Designing a nanobody against a PIN domain nuclease

The site on this nuclease, from a Gammaproteobacteria bacterium, poses a mixed chemical problem. Its largely helical surface sets greasy side chains beside acidic and polar ones, so a binder has to cover the first kind without stranding the second away from water and hydrogen-bond partners.

Target sequence: MKTVVIDTNALISFLTDRNPEQQDKIASLLQDAAELRITVLIHHHVLSEFVYVLDSIYEIPKTSINAMISDLAEMPGIEFISSLDVATLLSLWPESVADYGDAMIVSASLAVKGSVIATFDKNLRKSLSRLNLNTFKMS

Starting nanobody: QVQLVESGGGLVRTGGSLRLSCAASGSTFGLASRKWYRQAPGLQREWIATITPLGSVIYASSVEGRFTGSRENEETVYLYLNNLEPEDTAVYYCEVLDSRTRQRYWGQGTQVTVSS

Computed backbone of the complex, before any changes:
Amino acid sequence: MKTVVIDTNALISFLTDRNPEQQDKIASLLQDAAELRITVLIHHHVLSEFVYVLDSIYEIPKTSINAMISDLAEMPGIEFISSLDVATLLSLWPESVADYGDAMIVSASLAVKGSVIATFDKNLRKSLSRLNLNTFKMS
Amino acid sequence: QVQLVESGGGLVRTGGSLRLSCAASGSTFGLASRKWYRQAPGLQREWIATITPLGSVIYASSVEGRFTGSRENEETVYLYLNNLEPEDTAVYYCEVLDSRTRQRYWGQGTQVTVSS
């Protein structure tokens, strides 16, 4: 069974209509999780960014954001992780991975053997390639 | 308190279509995703779709491509059932978590019967 670490932008793309093609791809990923064909890991940093973006940029009421997180928490195949390996993070950021949030995601994935990262971000995908790490192929 | 009412079920022939609705009433601010389930006689209740507060939808693989979920507003969602087969015969239920009270509510269900 594959284990997939999802980044913040991918999660936002599912919940909003900003990019219908990305939304459909993440809907398929979450279908696989709900049917226990994969495990999707959500790092607490991703959750923090998710709350910030929905609250501050999309102006979604906090009670609605709570409801969305409650849904994720009850979905089969979703797991929340809170690992922080500062040494690994600093070895990646900023030289190998320029964005701090991206470096957190890469560090989290490295802490979970066999995991891959699901992202639409071209810069993160390039960084993963340079690190000889695979991304999850979105169908 | 929240009450859910499903409607739109009925008898249709194979290949037919129906639109189910799930209407929430009462204090509906803060409701989580609306989930659709179905239960055929003698079988376990099966999750079939989740419609998020912002209207995005996740489908069970068994109904993907045939069923379409949509959200009208905070109170009401729809499930469009297309290309129905006898195996789709079931009672269809909707369910919601009220994030404020952490209570889960179910509707009474609506019967869908697909004949040859």

All structures and outcomes here are computational predictions, with no assay behind them. Numbering is sequential along each chain rather than following an antibody scheme. Edits are always to the binder, and each design is built on and compared with the running best, initially the starting nanobody.

1. Problem: Binder Ser56 in CDR2 touches target Phe14 and hydrogen-bonds to its backbone, while Ser99 in CDR3 rests on target Ala67. Do S56Y and S99A leave predicted binding better or worse? Solution: Far worse, with no reliable placement on the target. Tyrosine may be too large to keep serine's backbone bond, though alanine also removes a hydroxyl. The start remains the running best.

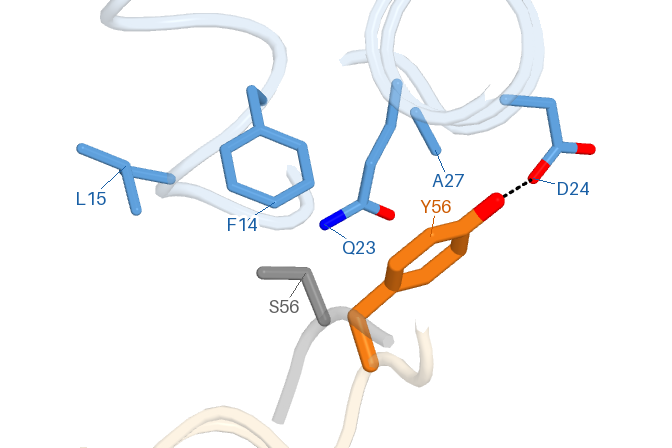
S56Y near target Phe14, Leu15 and Gln23, with the old side chain gray, the new one orange and target residues blue. Dashes in these pictures mark polar contacts in a single prediction; the text counts only contacts that most of the models share.

2. Problem: Binder Ser33 in CDR1 hydrogen-bonds to target Asp71 through both backbone and side chain, and Ser99 meets target Ala67. Is modelled binding tighter or looser after S33I and S99G? Solution: Much looser, and the docking is uncertain. Branched isoleucine may crowd the aspartate, or glycine may slacken CDR3. Both edits are dropped.

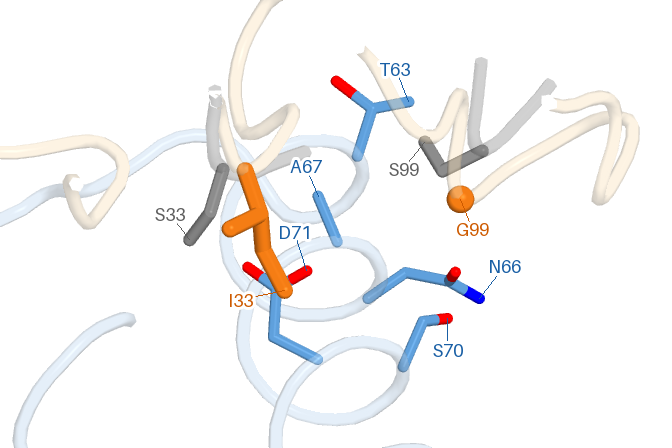
S33I and S99G, laid onto the earlier design's pose, near target Ala67, Ser70 and Asp71.

3. Problem: In CDR2, Thr52 lies against target Phe14 and Leu15, and Pro53 against target Met68. Do T52M and P53T cost any predicted binding? Solution: No, they gain binding, and this becomes the running best. Met52 spans target Phe14 and Asp71, Thr53 hydrogen-bonds to Asp71, and binder Ser33 settles against that same aspartate. Longer reach and a new polar partner may both help.

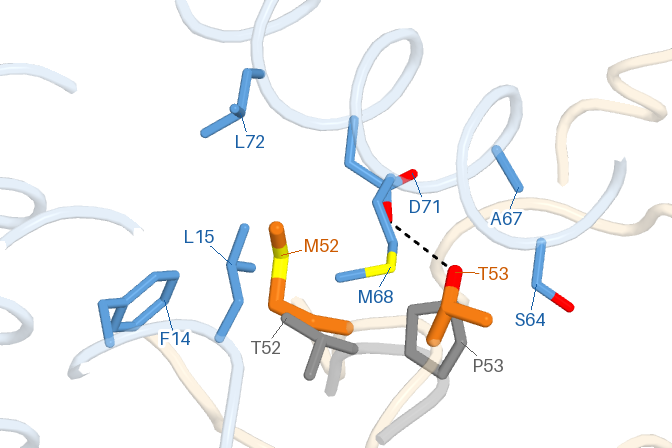
T52M and P53T near target Phe14, Leu15, Met68 and Asp71.

4. Problem: Binder Leu31 in CDR1 only grazes target Ala67, and Leu97 in CDR3 leans on target Glu74. Do L31Q and L97Q make a better or a worse predicted binder? Solution: A far worse one, with no dependable binding arrangement, so neither edit stays. Such modest contacts hardly explain the loss; the leucines may help support the binder's own loops.

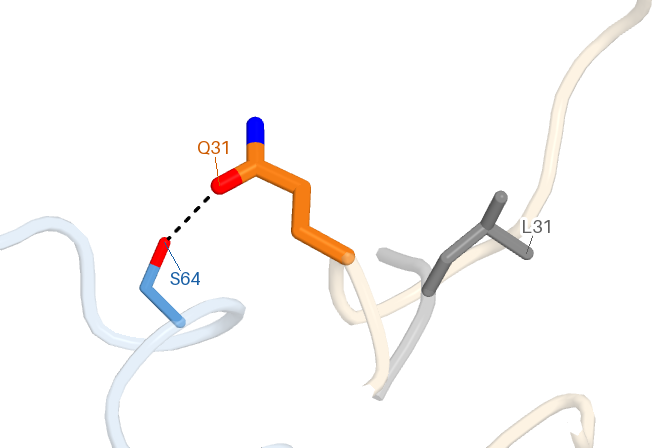
L31Q near target Ser64.

5. Problem: Binder Ser33 touches and hydrogen-bonds to target Asp71, while Met52 contacts target Phe14 and Asp71. Do S33A and M52F leave predicted affinity intact? Solution: It actually increases, giving a new running best. Ala33 keeps the backbone bond, and Phe52 reaches target Phe14, Leu15, Asp71 and Met75. Binder Ile58 trades target Leu30 for Ala27. Broader nonpolar coverage may outweigh the side-chain hydrogen bonds to Asp71 lost from binder positions 33 and 53.

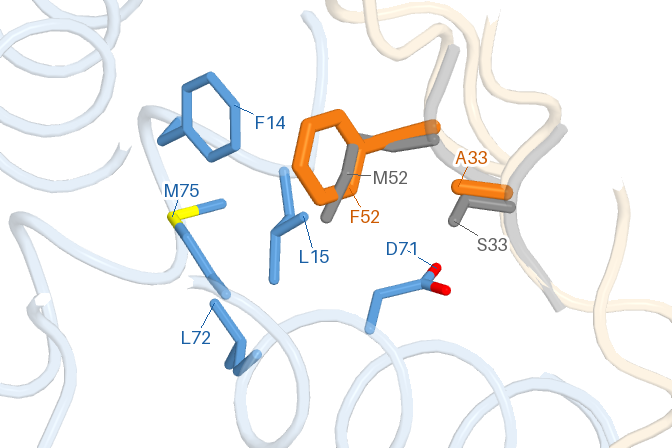
M52F and S33A near target Phe14, Leu15, Asp71 and Met75.

6. Problem: Binder Ser56 bonds to the backbone of target Phe14, and Arg100 in CDR3 rests on target Thr63. Is predicted binding better or worse with S56D and R100W? Solution: Far worse, and both are discarded. Asp56 hydrogen-bonds to target Gln23 but loses the backbone bond and sits near the like charge of target Asp17. Trp100 finds no stable partner. Repulsion and lost contacts probably share the blame.

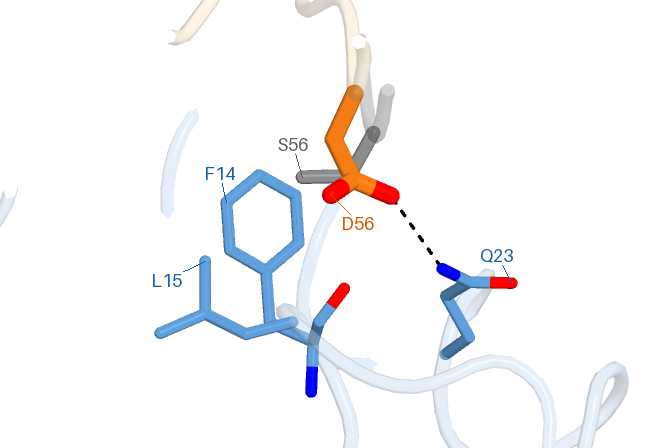
S56D near target Phe14, Leu15 and Gln23.

7. Problem: In CDR2, Leu54 covers target Leu15 and Met68, and Ile58 contacts target Phe14, Ala27, Gln31 and Met75. Tighter or looser in the prediction after L54Q and I58Q? Solution: Far looser, with no trustworthy docking. Polar amides likely make poor replacements for hydrocarbon on these mostly greasy patches. The running best stands.

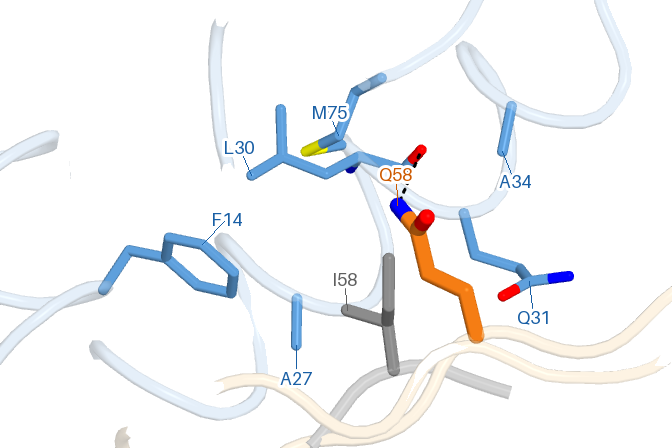
I58Q near target Phe14, Ala27, Gln31 and Met75.

8. Problem: Binder Ala32 in CDR1 touches target Ala67, and Arg102 in CDR3 hydrogen-bonds to target Ser70. Do A32I and R102K cost anything in computed binding? Solution: Yes, binding weakens, so neither is kept. Ile32 adds contacts with target Ser70 and Asp71, and binder Thr53 bonds to Asp71 again. However, Lys102 holds no steady contact, and binder Lys35 loses its salt bridge to target Glu74. The added bulk may displace useful neighbours.

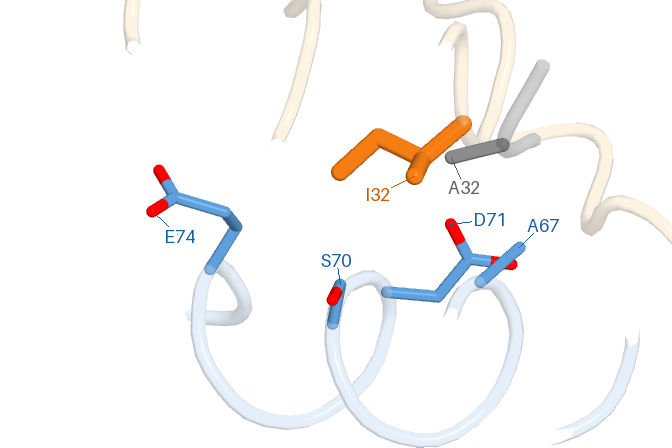
A32I near target Ala67, Ser70, Asp71 and Glu74.

9. Problem: Binder Ser99 meets target Ala67, and Arg102 bonds to target Ser70. Would you expect a better or a worse binder from S99Q and R102T? Solution: A much worse one is predicted, and the pair is set aside. Gln99 hydrogen-bonds to target Asn66 and Ser70, but Thr102 disengages and distant binder Ser56 loses its bond to the target backbone. The new bonds may come at the price of shifting the whole interface.

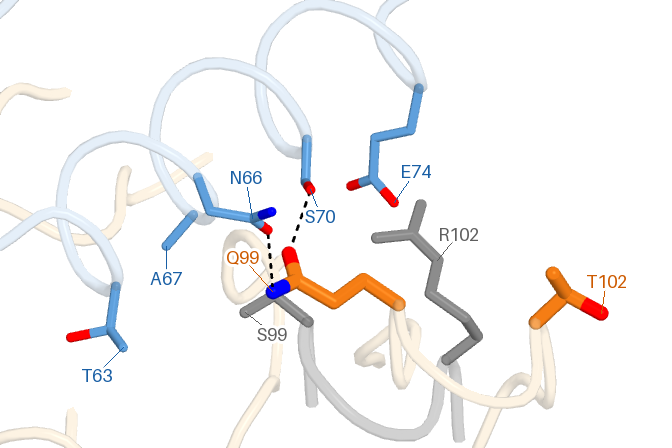
S99Q and R102T near target Asn66, Ala67 and Ser70.

10. Problem: Binder Ile58 sits among target Phe14, Ala27, Gln31 and Met75, while Arg102 reaches target Ser70. Does modelled affinity survive I58N and R102S? Solution: No, it drops sharply and the binder's position becomes uncertain. Asparagine probably covers the nonpolar patch poorly, and serine lacks arginine's reach. The running best is unchanged.

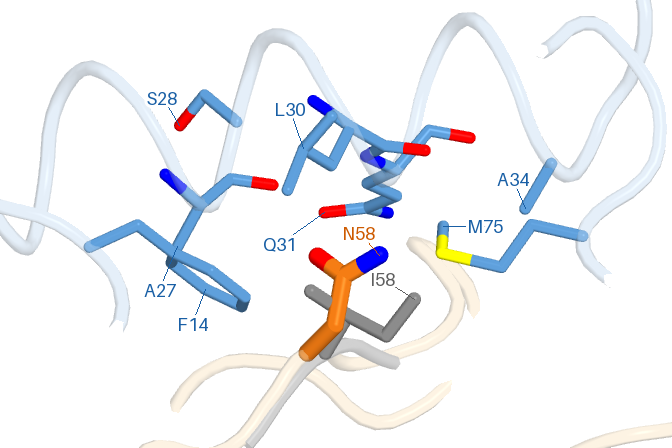
I58N near target Phe14, Ala27, Gln31 and Met75.

11. Problem: Binder Ala32 touches target Ala67, while Thr53 now only brushes target Ala67, Met68 and Asp71. Do A32G and T53I leave predicted binding better or worse? Solution: Better, and both carry forward. Ile53 nestles against target Ser64 and Met68, Gly32 makes only faint contact, and binder Leu97 meets target Glu74. Nonpolar contact at 53, perhaps with room freed by glycine, seems to outweigh binder Glu95 now lying near the like-charged Glu74.

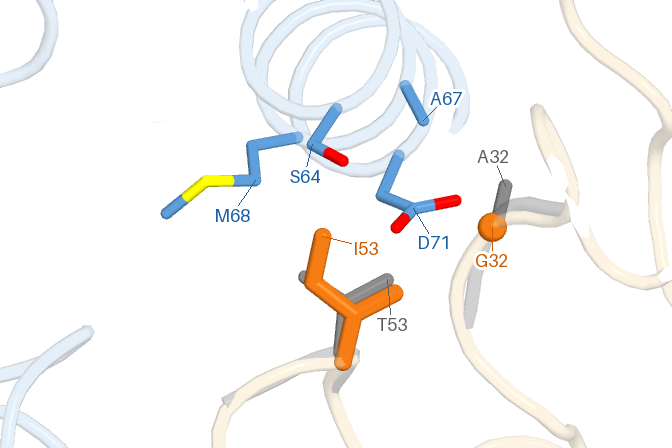
T53I and A32G near target Ser64, Ala67, Met68 and Asp71.

12. Problem: Binder Leu54 contacts target Leu15 and Met68, and Arg104 in CDR3 forms a salt bridge with target Glu74. Is computed binding tighter or looser after L54I and R104K? Solution: Looser, so both are dropped. Lys104 keeps the bridge and binder Arg102 gains a bond to target Asn66, but Ile54 loses Leu15. Side-chain shape may matter even when size and charge barely change.

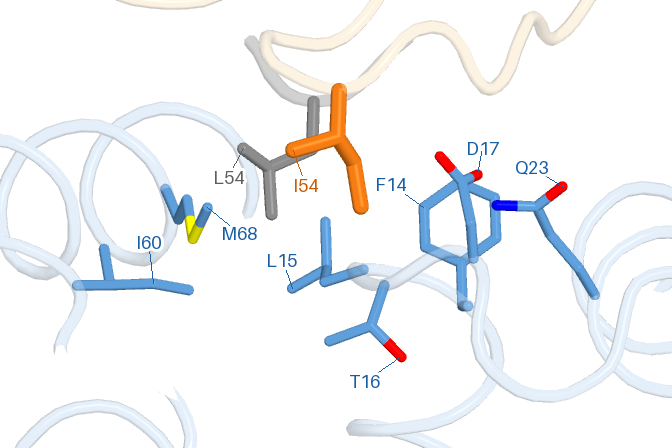
L54I near target Leu15, Ile60 and Met68.

13. Problem: Binder Ile53 lies against target Ser64 and Met68, and Tyr59 in CDR2 bonds through its backbone to target Gln31. Do I53W and Y59N carry a predicted cost in binding? Solution: Yes, a large one, and neither stays. Trp53 adds target Ile60 and Asn59 keeps the backbone bond, yet binder Ile58 loses target Gln31 and binder Arg100 loses target Thr63. The contacts explain this only partly; tryptophan may be oversized, or the tyrosine ring may support the loop.

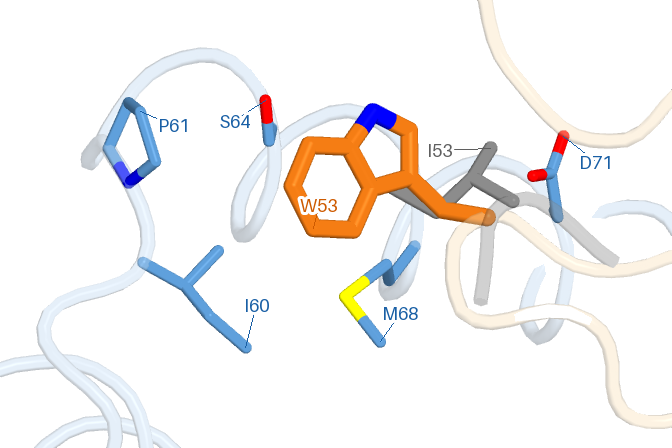
I53W near target Ile60, Ser64 and Met68.

14. Problem: Binder Ile53 and Leu54 share target Met68, and also touch target Ser64 and Leu15, respectively. Do I53T and L54Y yield a better or a worse binder in the prediction? Solution: A far worse binder, so the running best holds. Thr53 has no lasting contact, Tyr54 keeps only Met68, and binder Arg100 leaves target Thr63. Together the edits likely spoil the loop's nonpolar fit.

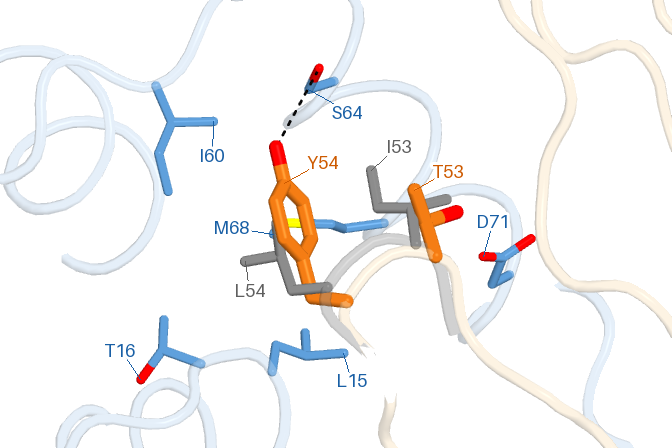
L54Y and I53T near target Leu15, Ser64 and Met68.

15. Problem: Binder Phe52 contacts target Phe14, Leu15 and Asp71, while Val57 in CDR2 skims target Phe14, Ala27 and Gln31. Do F52T and V57I leave predicted affinity intact? Solution: Yes, it is about equal, and the running best is retained. Thr52 keeps Phe14 and Leu15, and Ile57 stays marginal. Binder Lys35 gains a salt bridge to target Asp71, and binder Leu54 reaches target Ile60, which may offset the missing ring.

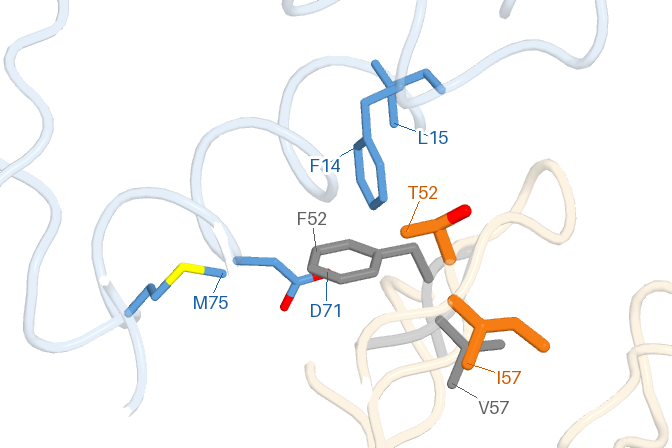
F52T and V57I near target Phe14, Leu15, Asp71 and Met75.

16. Problem: Binder Phe52 sits against target Phe14, Leu15 and Asp71, and Ser99 against target Asn66 and Ala67. Is modelled binding better or worse with F52Y and S99L? Solution: Far worse, with no convincing placement, and both are dropped. Tyrosine's hydroxyl may be buried without a partner, or leucine may crowd the target helix; this design cannot separate the two.

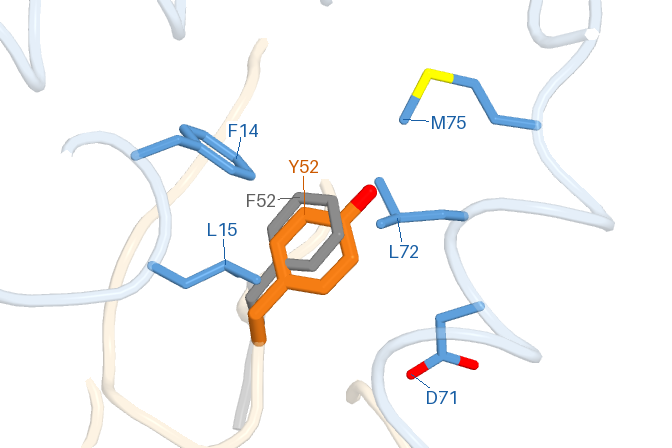
F52Y near target Phe14, Leu15, Asp71 and Met75.

The overall best is design 11, which differs from the start by A32G, S33A, T52F and P53I. It is predicted to bind far better than the starting nanobody, and its interface is modelled with confidence.

Final nanobody: QVQLVESGGGLVRTGGSLRLSCAASGSTFGLGARKWYRQAPGLQREWIATIFILGSVIYASSVEGRFTGSRENEETVYLYLNNLEPEDTAVYYCEVLDSRTRQRYWGQGTQVTVSS

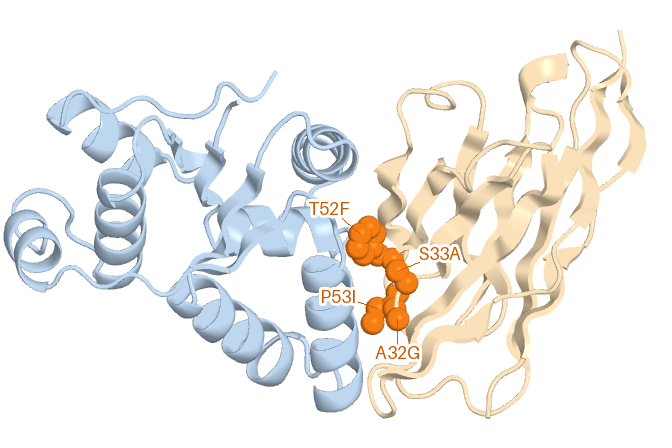
The whole final complex, with the target pale blue, the binder pale orange and side chains that differ from the start as orange spheres.

What does this target want? Since edits come in pairs, preferences at single positions are inferences. The predictions favor a nonpolar CDR2 over target Phe14, Leu15, Met68 and Met75, with isoleucine at binder positions 53 and 58 and leucine at 54. Position 52 suits phenylalanine, although threonine does comparably alongside Ile57. Binder Ser56 supplies a small hydroxyl for the target backbone, and small residues at 32 and 33 fit beside the helix carrying target Ala67 and Asp71.

Around that core, the predictions favor keeping binder Lys35 and Arg104 paired with target Glu74, Arg102 reaching target Ser70, and serine at 99. The backbone bonds from binder positions 33 and 59 to target Asp71 and Gln31 persist from the start to the final design. The changes to avoid, each seen in a pair predicted to weaken binding, are amides in place of the leucines at 31, 54 and 97 or the isoleucine at 58, an acid near target Asp17, and extra bulk at binder positions 32, 33, 56 or 99. Even the nonpolar core appears to want a close fit, with large rings at 53 or 54 disfavored.